The target is 5-formyltetrahydrofolate cyclo-ligase from Porphyromonas, shown here as a sequence that may be only one domain of the protein: MLSPEERDERSARACRSLYEKFLRDRQEQSVGLFMSMKNEVQTAALISILRAEGSRRLLVPRCDDGETIRFYPMGDISGYELSGYGIPEPTCPIEDEEVPELLVVPGVAFGRRDGSRVGHGVGYYDRYLAKHASELRLVVGLGLEFQIFDTVPTDPHDYPLEGLAWEDDTALCGPSR
The binder is a 75-residue miniprotein, and the first reference is this starting design: MSREEKRKEYLEEALEKYEELIEENGDKEEIEEIKEEFEELKEEGVDGFEMLKVIKKLLKAIKKNPGSKELVKNL

Predicted complex (target, then binder):
Amino acid sequence: MLSPEERDERSARACRSLYEKFLRDRQEQSVGLFMSMKNEVQTAALISILRAEGSRRLLVPRCDDGETIRFYPMGDISGYELSGYGIPEPTCPIEDEEVPELLVVPGVAFGRRDGSRVGHGVGYYDRYLAKHASELRLVVGLGLEFQIFDTVPTDPHDYPLEGLAWEDDTALCGPSR
Amino acid sequence: MSREEKRKEYLEEALEKYEELIEENGDKEEIEEIKEEFEELKEEGVDGFEMLKVIKKLLKAIKKNPGSKELVKNL
Repeated sequence: MLSPEERDERSARACRSLYEKFLRDRQEQSVGLFMSMKNEVQTAALISILRAEGSRRLLVPRCDDGETIRFYPMGDISGYELSGYGIPEPTCPIEDEEVPELLVVPGVAFGRRDGSRVGHGVGYYDRYLAKHASELRLVVGLGLEFQIFDTVPTDPHDYPLEGLAWEDDTALCGPSR
Repeated sequence: MSREEKRKEYLEEALEKYEELIEENGDKEEIEEIKEEFEELKEEGVDGFEMLKVIKKLLKAIKKNPGSKELVKNL
């Protein structure tokens, strides 16, 4: 649907809106960022902004056991190894795991009224959010405009996101934590 | 192209992607029923919320099939 050039341009605008609304003036010292697949919103621009800022720890996910993700310092991306599924993963020891203070989550679709999210079906982020709800300070969905709906179908116990960002726009989706 | 047209196009692409993943490893009858439901909704011209319900059914089918979890990990 989108050319790589249009995808990247729109992704950069979405990343900038997320940064300006949810990070620029906030105190969170660590940020969890997903590694984008080809057909997802690209997080590269947000990584670049945060690296230029230089004041925060950037964390990326790794699936260590086939069922769960943990977050690790991003480090030097040139040293990453591909998982058995073709997704770049950090190679640092498991002892370096950290729970991010602000977590940027992917999804198929997001509901701007209530912060609901339709994930990719396997449940990695759903389980992570449920396990770490008391530790996470802010969870923000990042997407492109056509992934943002007024409402999306939900299940019991879904984690409501606190915010959403897309090209040139954002939503606050519930009580601040 | 309007925002709603882009949303519907996106949802069609998502259905096709997940459908392909499940067809190699999943319950053919369940997948066919989901495909029929999606086409009916598309012909009726319903909004993206209703089409997203069908995408969610497909994603749940991935969770129920032991082999589908491995297949989704290759996205």
The structures and the binding outcomes below were all computed, not measured, so every effect on binding is a prediction.

Trial 1 made one substitution, L to F at position 11. This residue sits on the binder's first helix, where the leucine rested against the target's F149. Predicted binding was about the same, and the reference stayed as it was. The phenylalanine still covered F149, while a hydrogen bond between the binder's Y18 and the target's H120 disappeared. A larger, aromatic side chain probably added little where leucine already filled the spot.

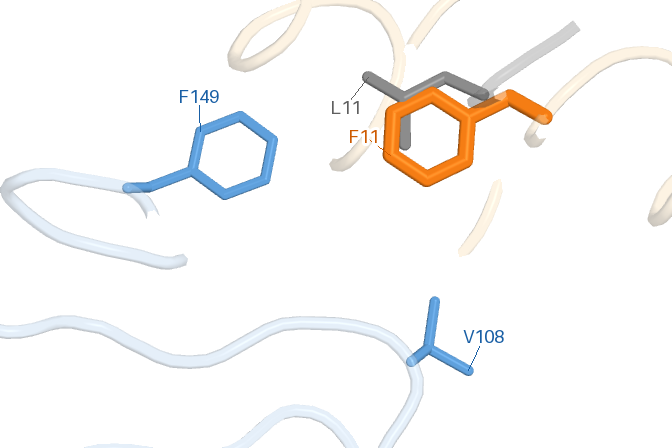
L to F at position 11, with the target's V108 and F149; the old side chain is gray, the new one orange and the target's residues blue. Each close-up shows one of several predicted models, with close polar atoms joined by dashes; only those that persist from model to model count as bonds in the text.

Trial 2 paired R to N at position 7 with L to F at position 52. R7, on helix 1, lay against the target's F146 and F149 and hydrogen-bonded to the backbone of I148. L52, on helix 3, sat among A109, V118, F149, V152 and P153. Predicted binding was far weaker, so neither substitution was kept. The model gave no trustworthy placement for the new side chains, so their contacts can't explain the loss, and the pair can't be separated.

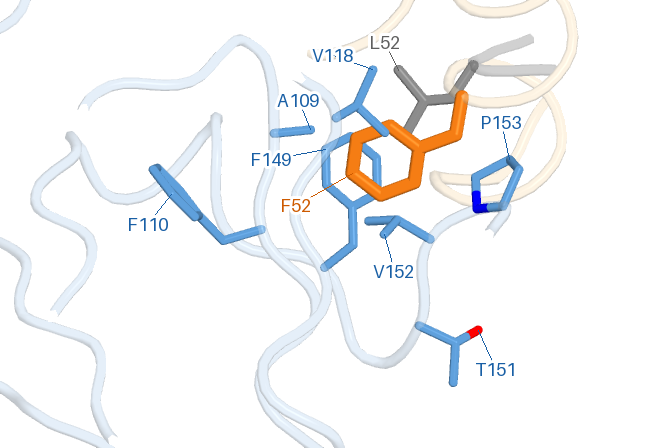
L to F at position 52, laid onto the earlier design's pose, with the target's A109, F110, V118, F149, T151, V152 and P153.

Trial 3 returned to position 7 with a different substitution, R to Q. The arginine being replaced had the same contacts as before: F146, F149 and the backbone of I148. This time predicted binding was stronger, and Q7 became part of the reference. The glutamine stayed against both phenylalanines and hydrogen-bonded to the backbone of F146 and I148. A plausible reason is that glutamine keeps the polar reach needed there without carrying a charge beside two aromatic rings.

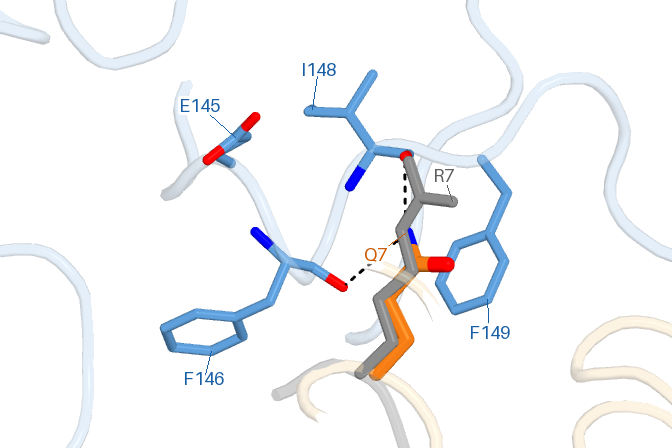
R to Q at position 7, with the target's E145, F146, I148 and F149.

Trial 4 combined K to E at position 53 with K to T at position 73. K53, on helix 3, lay along the target's P153; K73, on helix 4, lay against Y124. Predicted binding was weaker, and both lysines stayed in the reference. E53 still touched P153, but T73 made only loose contact with its surroundings, including Y124. The shorter threonine may have cost some contact, though the trial can't say which substitution did the harm.

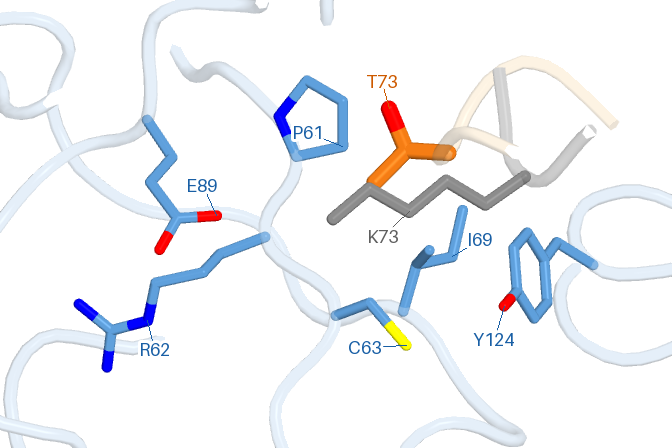
K to T at position 73, with the target's P61, R62, C63, I69, E89 and Y124.

Trial 5 joined I to W at position 55 with N to I at position 74. I55, on helix 3, had only slight contact with the target's V108, while the side chain of N74, on helix 4, hydrogen-bonded to the backbone of M35. Predicted binding was far weaker, and the reference did not change. W55 gained contact with V108 and a hydrogen bond to the backbone of G119, and I74 rested on M37. Even so, the binder's K56 lost its hydrogen bond to the backbone of P153. The bulk of tryptophan may have disturbed its neighbors, but the two substitutions were never tested apart.

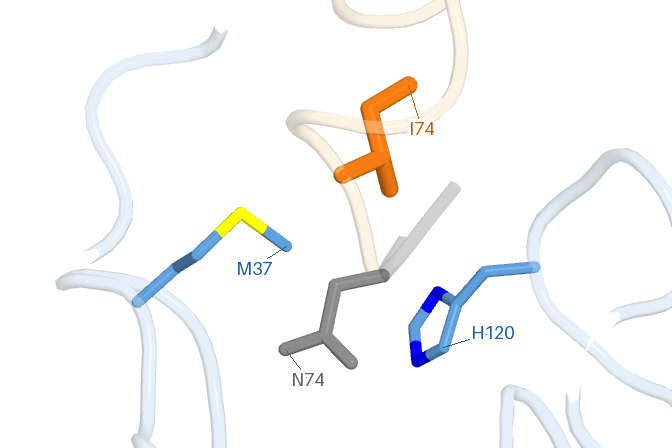
N to I at position 74, with the old binder laid onto the new pose and the target's M37 and H120 shown.

Trial 6 put K in place of E at position 40 and P in place of S at position 68. These positions, on helices 2 and 4, had no lasting contact with the target. Predicted binding was essentially unchanged, and the reference was kept. Neither new residue found a steady partner on the target, which fits the flat result.

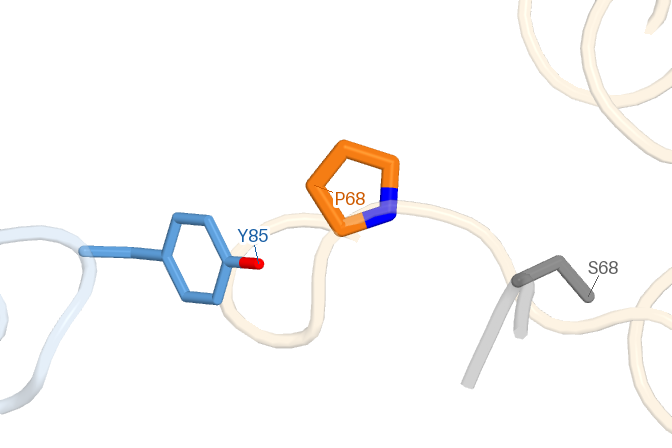
S to P at position 68, with the old binder laid onto the new pose and the target's Y85 shown.

Trial 7 used S to P at position 68 again, now with G to A at position 48. G48, on helix 3, came only marginally near the target's F149, and S68 still had no steady contact. Predicted binding was stronger, so A48 and P68 both joined the reference. The contacts hardly explain it: A48 was no closer to F149 in any meaningful way, and P68 touched nothing. Alanine generally suits a helix better than glycine, so a steadier binder is one possibility, but the pair was not separated.

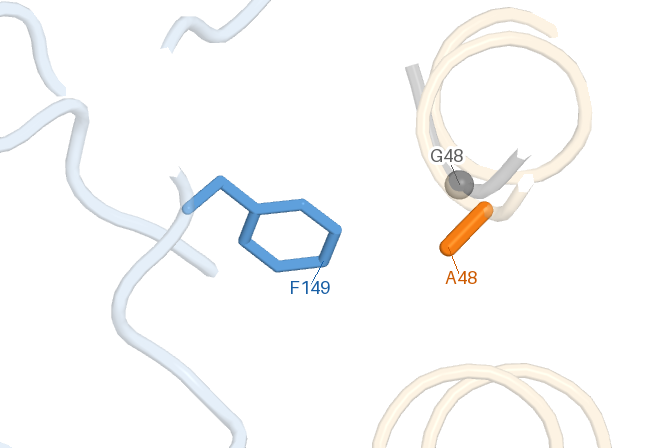
G to A at position 48, with the target's F149.

Trial 8 tested L to I at position 59. On helix 3, the leucine lay against the target's V108 and H120. Predicted binding held level, and L59 stayed in the reference. The isoleucine had looser contact, spread over V108, V118, G119, H120 and G121, while Y18 of the binder gained a hydrogen bond to the backbone of H120. The two side chains are alike in size and greasiness, which probably explains the small effect.

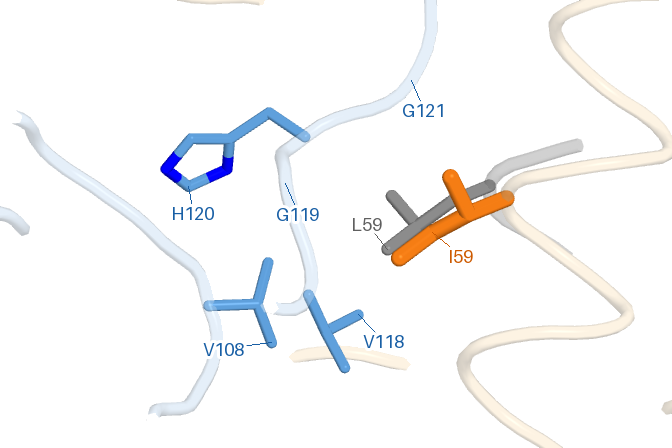
L to I at position 59, with the target's V108, V118, G119, H120 and G121.

Trial 9 changed E to K at position 13. The glutamate, on helix 1, rested on the target's M1. Despite the reversed charge, predicted binding barely moved, and the reference kept its glutamate. K13 also rested on M1, a sign that contact with this uncharged side chain may depend little on the charge of its partner.

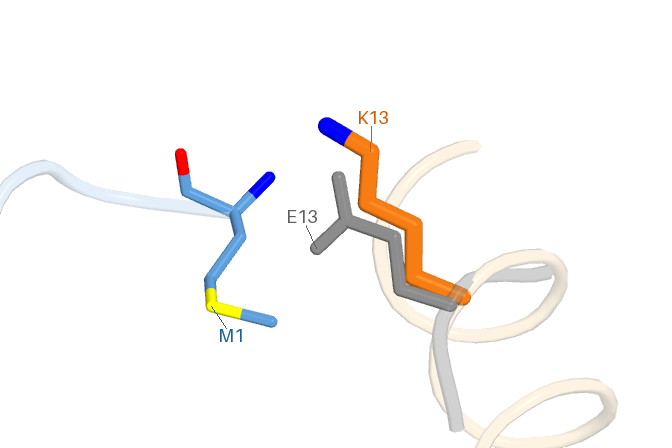
E to K at position 13, with the target's M1.

Trial 10 took position 13 from E to M and position 75 from L to K. E13 again lay on the target's M1, while L75, in the loop at the binder's end, used its own backbone to hydrogen-bond to H120. Predicted binding was about equal to the reference, which was left alone. M13 kept the contact with M1, whereas K75 came only loosely near P61 and I87. With both contact sites at the margin, neither change seems to have mattered much, although opposing effects could have canceled.

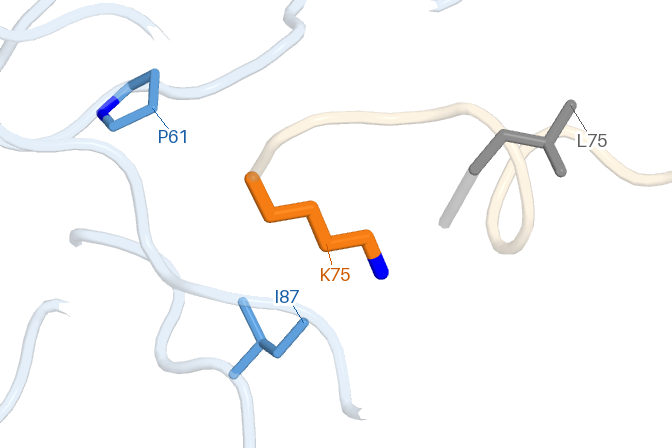
L to K at position 75, with the old binder laid onto the new pose and the target's P61 and I87 shown.

Trial 11 replaced Q with L at position 7 and K with V at position 53. Q7 lay against the target's F146 and F149 and hydrogen-bonded to the backbone of I148; K53 lay on P153. Predicted binding was far weaker, and both residues were retained. L7 still covered the two phenylalanines and V53 still touched P153, but the hydrogen bond to I148 was gone. Leucine can't make that bond with its side chain, a likely part of the loss, though the change at 53 may have contributed.

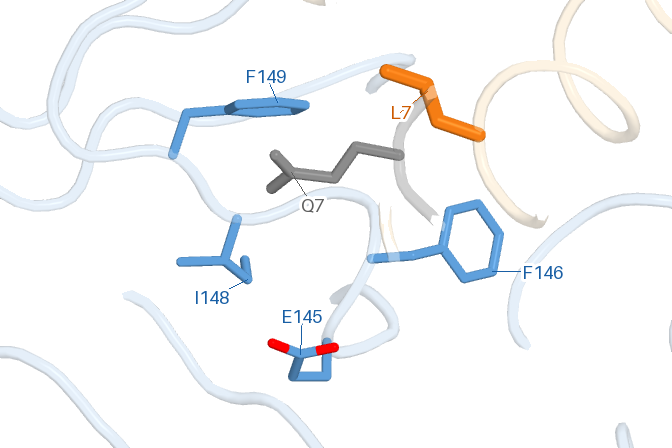
Q to L at position 7, with the target's E145, F146, I148 and F149.

Trial 12 set Q to V at position 7 beside L to N at position 75. The reference contacts were those already described: Q7 with F146, F149 and the backbone of I148, and the backbone of L75 with H120. Predicted binding was weaker, and the reference stood. V7 touched both phenylalanines but made no hydrogen bond, and N75 had only glancing contacts. As with leucine, the lost polarity at position 7 is a reasonable suspect, but the substitution at 75 prevents a firm verdict.

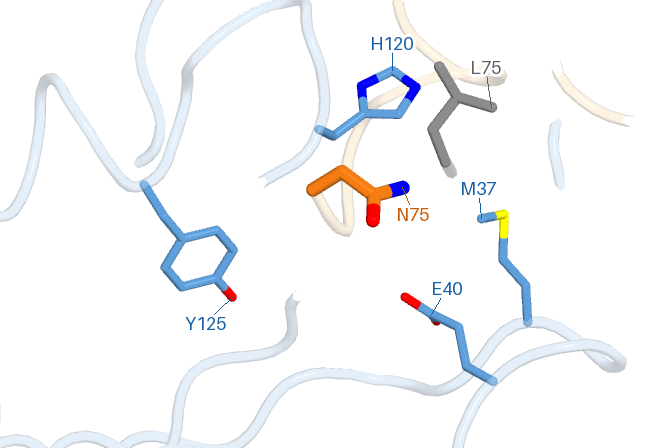
L to N at position 75, with the old binder laid onto the new pose and the target's M37, E40, H120 and Y125 shown.

Trial 13 made a single change, L to K at position 52. In the reference this helix 3 leucine sat against the target's A109, F149, V152 and P153. Predicted binding was far weaker, and L52 remained. The lysine had no reliable modeled placement, so its contacts can't be read. A charged side chain is a poor match for such a greasy setting, which probably accounts for the loss.

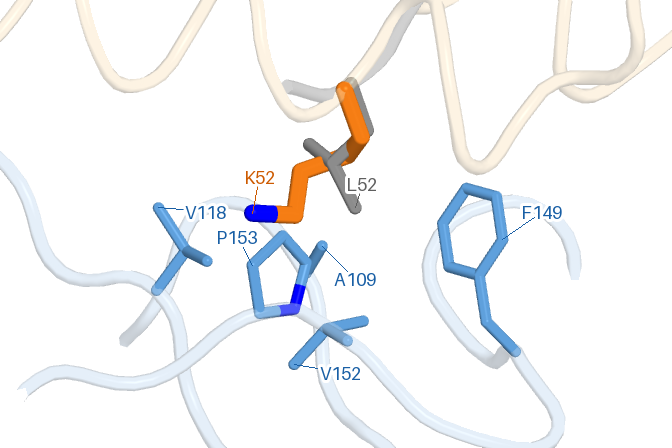
L to K at position 52, with the target's A109, V118, F149, V152 and P153.

Trial 14 combined E to W at position 9 with L to F at position 52. E9, on helix 1, had no steady contact with the target, while L52 held its greasy patch. Predicted binding was far weaker, and the reference was unchanged. Both newcomers made contacts: W9 with M1 and F146, and F52 with V108, A109, V118, F149, V152 and P153. More contact did not mean stronger predicted binding. Added bulk may have come at a price, but the trial doesn't show at which position.

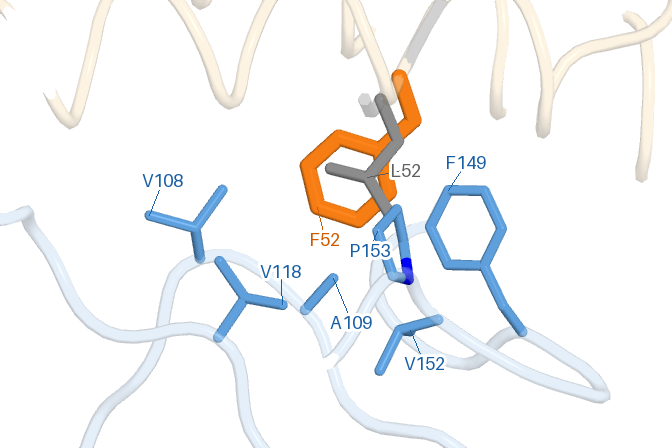
L to F at position 52, with the target's V108, A109, V118, F149, V152 and P153.

Trial 15 introduced two arginines, Y to R at position 10 and L to R at position 59. Y10, on helix 1, lay against the target's V108, F146 and Q147, with hydrogen bonds to Q147 and the backbone of V108. L59 touched V108 and H120. Predicted binding was far weaker, and neither arginine was kept. R10 retained F146 but lost V108 and Q147; R59 paired with D126 yet also sat near the like-charged R117. Losing the tyrosine's aromatic and polar contacts may have outweighed the new salt bridge, though the two effects remain tangled.

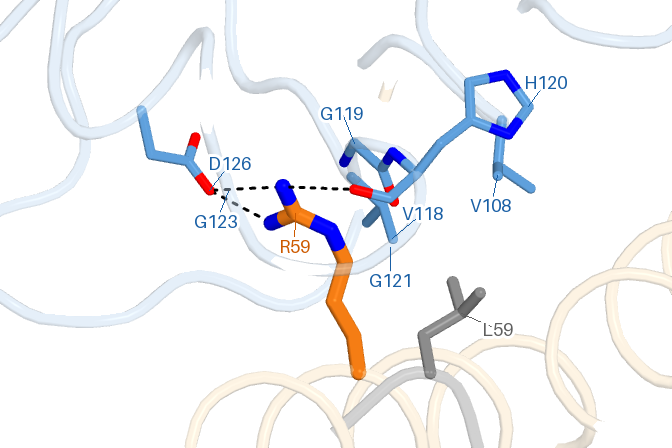
L to R at position 59, with the target's V108, V118, G119, H120, G121, G123 and D126.

Trial 16 changed R to L at position 3 and I to A at position 31. R3, on helix 1, touched the target's I148 and hydrogen-bonded to its backbone, but also lay near R112, which carries the same charge. I31, on helix 2, had no steady contact with the target. Predicted binding was stronger, and L3 and A31 entered the reference. L3 now rested on E145, while A31 still touched nothing on the target. Relief from the repulsion at R112 could have helped, but the contribution of A31 is unknown.

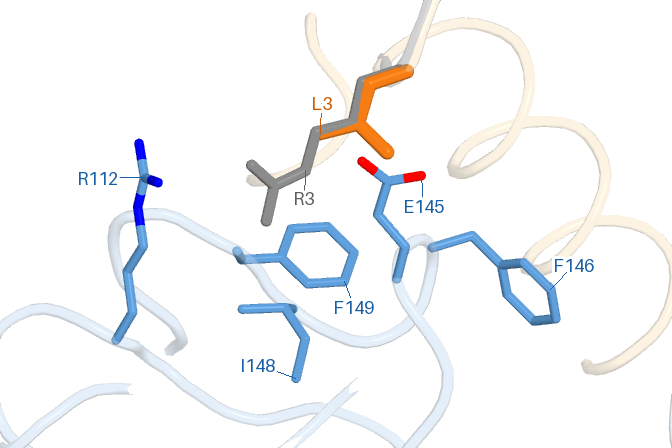
R to L at position 3, with the target's R112, E145, F146, I148 and F149.

Trial 17 paired L to I at position 52 with K to E at position 53. L52 packed among A109, F149, V152 and P153 of the target, and K53 lay on P153. Predicted binding was weaker, and both original residues stayed. I52 lost A109 but touched V118, and E53 still met P153. Isoleucine is as greasy as leucine but shaped differently, which may have spoiled the fit; the reversed charge at 53 is an equally open explanation.

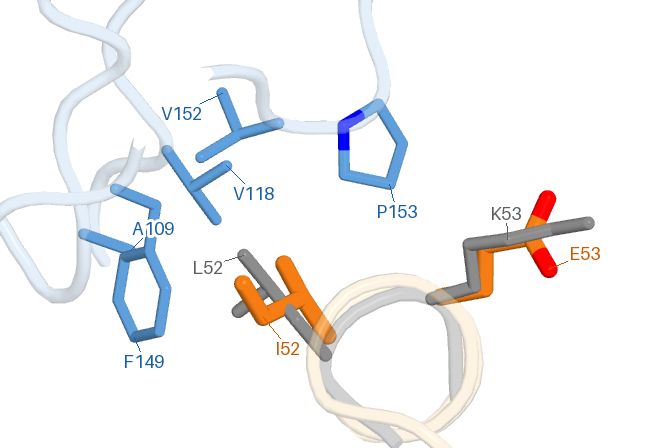
L to I at position 52 and K to E at position 53, with the target's A109, V118, F149, V152 and P153.

The best design overall was therefore the reference set in trial 16, carrying R3L, R7Q, I31A, G48A and S68P, with predicted binding far stronger than the starting design's: MSLEEKQKEYLEEALEKYEELIEENGDKEEAEEIKEEFEELKEEGVDAFEMLKVIKKLLKAIKKNPGPKELVKNL

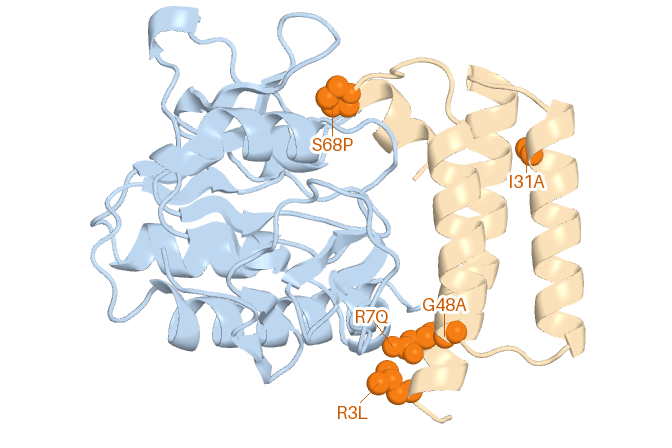
The whole final complex, with the target in pale blue, the binder in pale orange and the side chains that differ from the start as orange spheres.

The predictions favor a binder that meets this target with its first and third helices. Position 7 wants a side chain that can both lie against F146 and F149 and hydrogen-bond to the backbone nearby. Glutamine did this best; leucine and valine fared worse, as did the shorter asparagine, though each came with a second substitution. Position 52 wants leucine. Lysine alone was very costly there, and phenylalanine and isoleucine appeared only in losing pairs.

Around these, Y10 is worth keeping for its mix of aromatic and polar contacts, and K56 and K60 for their salt bridges with D155, although neither lysine was tested. K53 is also best left alone, since every pair that changed it lost. Position 59 accepts leucine or isoleucine, while arginine there was tried only alongside the loss of Y10. Positions 11 and 13 look tolerant. At position 3, leucine is favored over arginine, with the doubt that I31A came with it.

What to avoid, on this evidence, is charge in the greasy pocket around L52, and bulk added simply to gain contacts. Finally, G48A and S68P show that a design can improve in prediction with almost no change at the interface, so residues away from the target deserve attention too.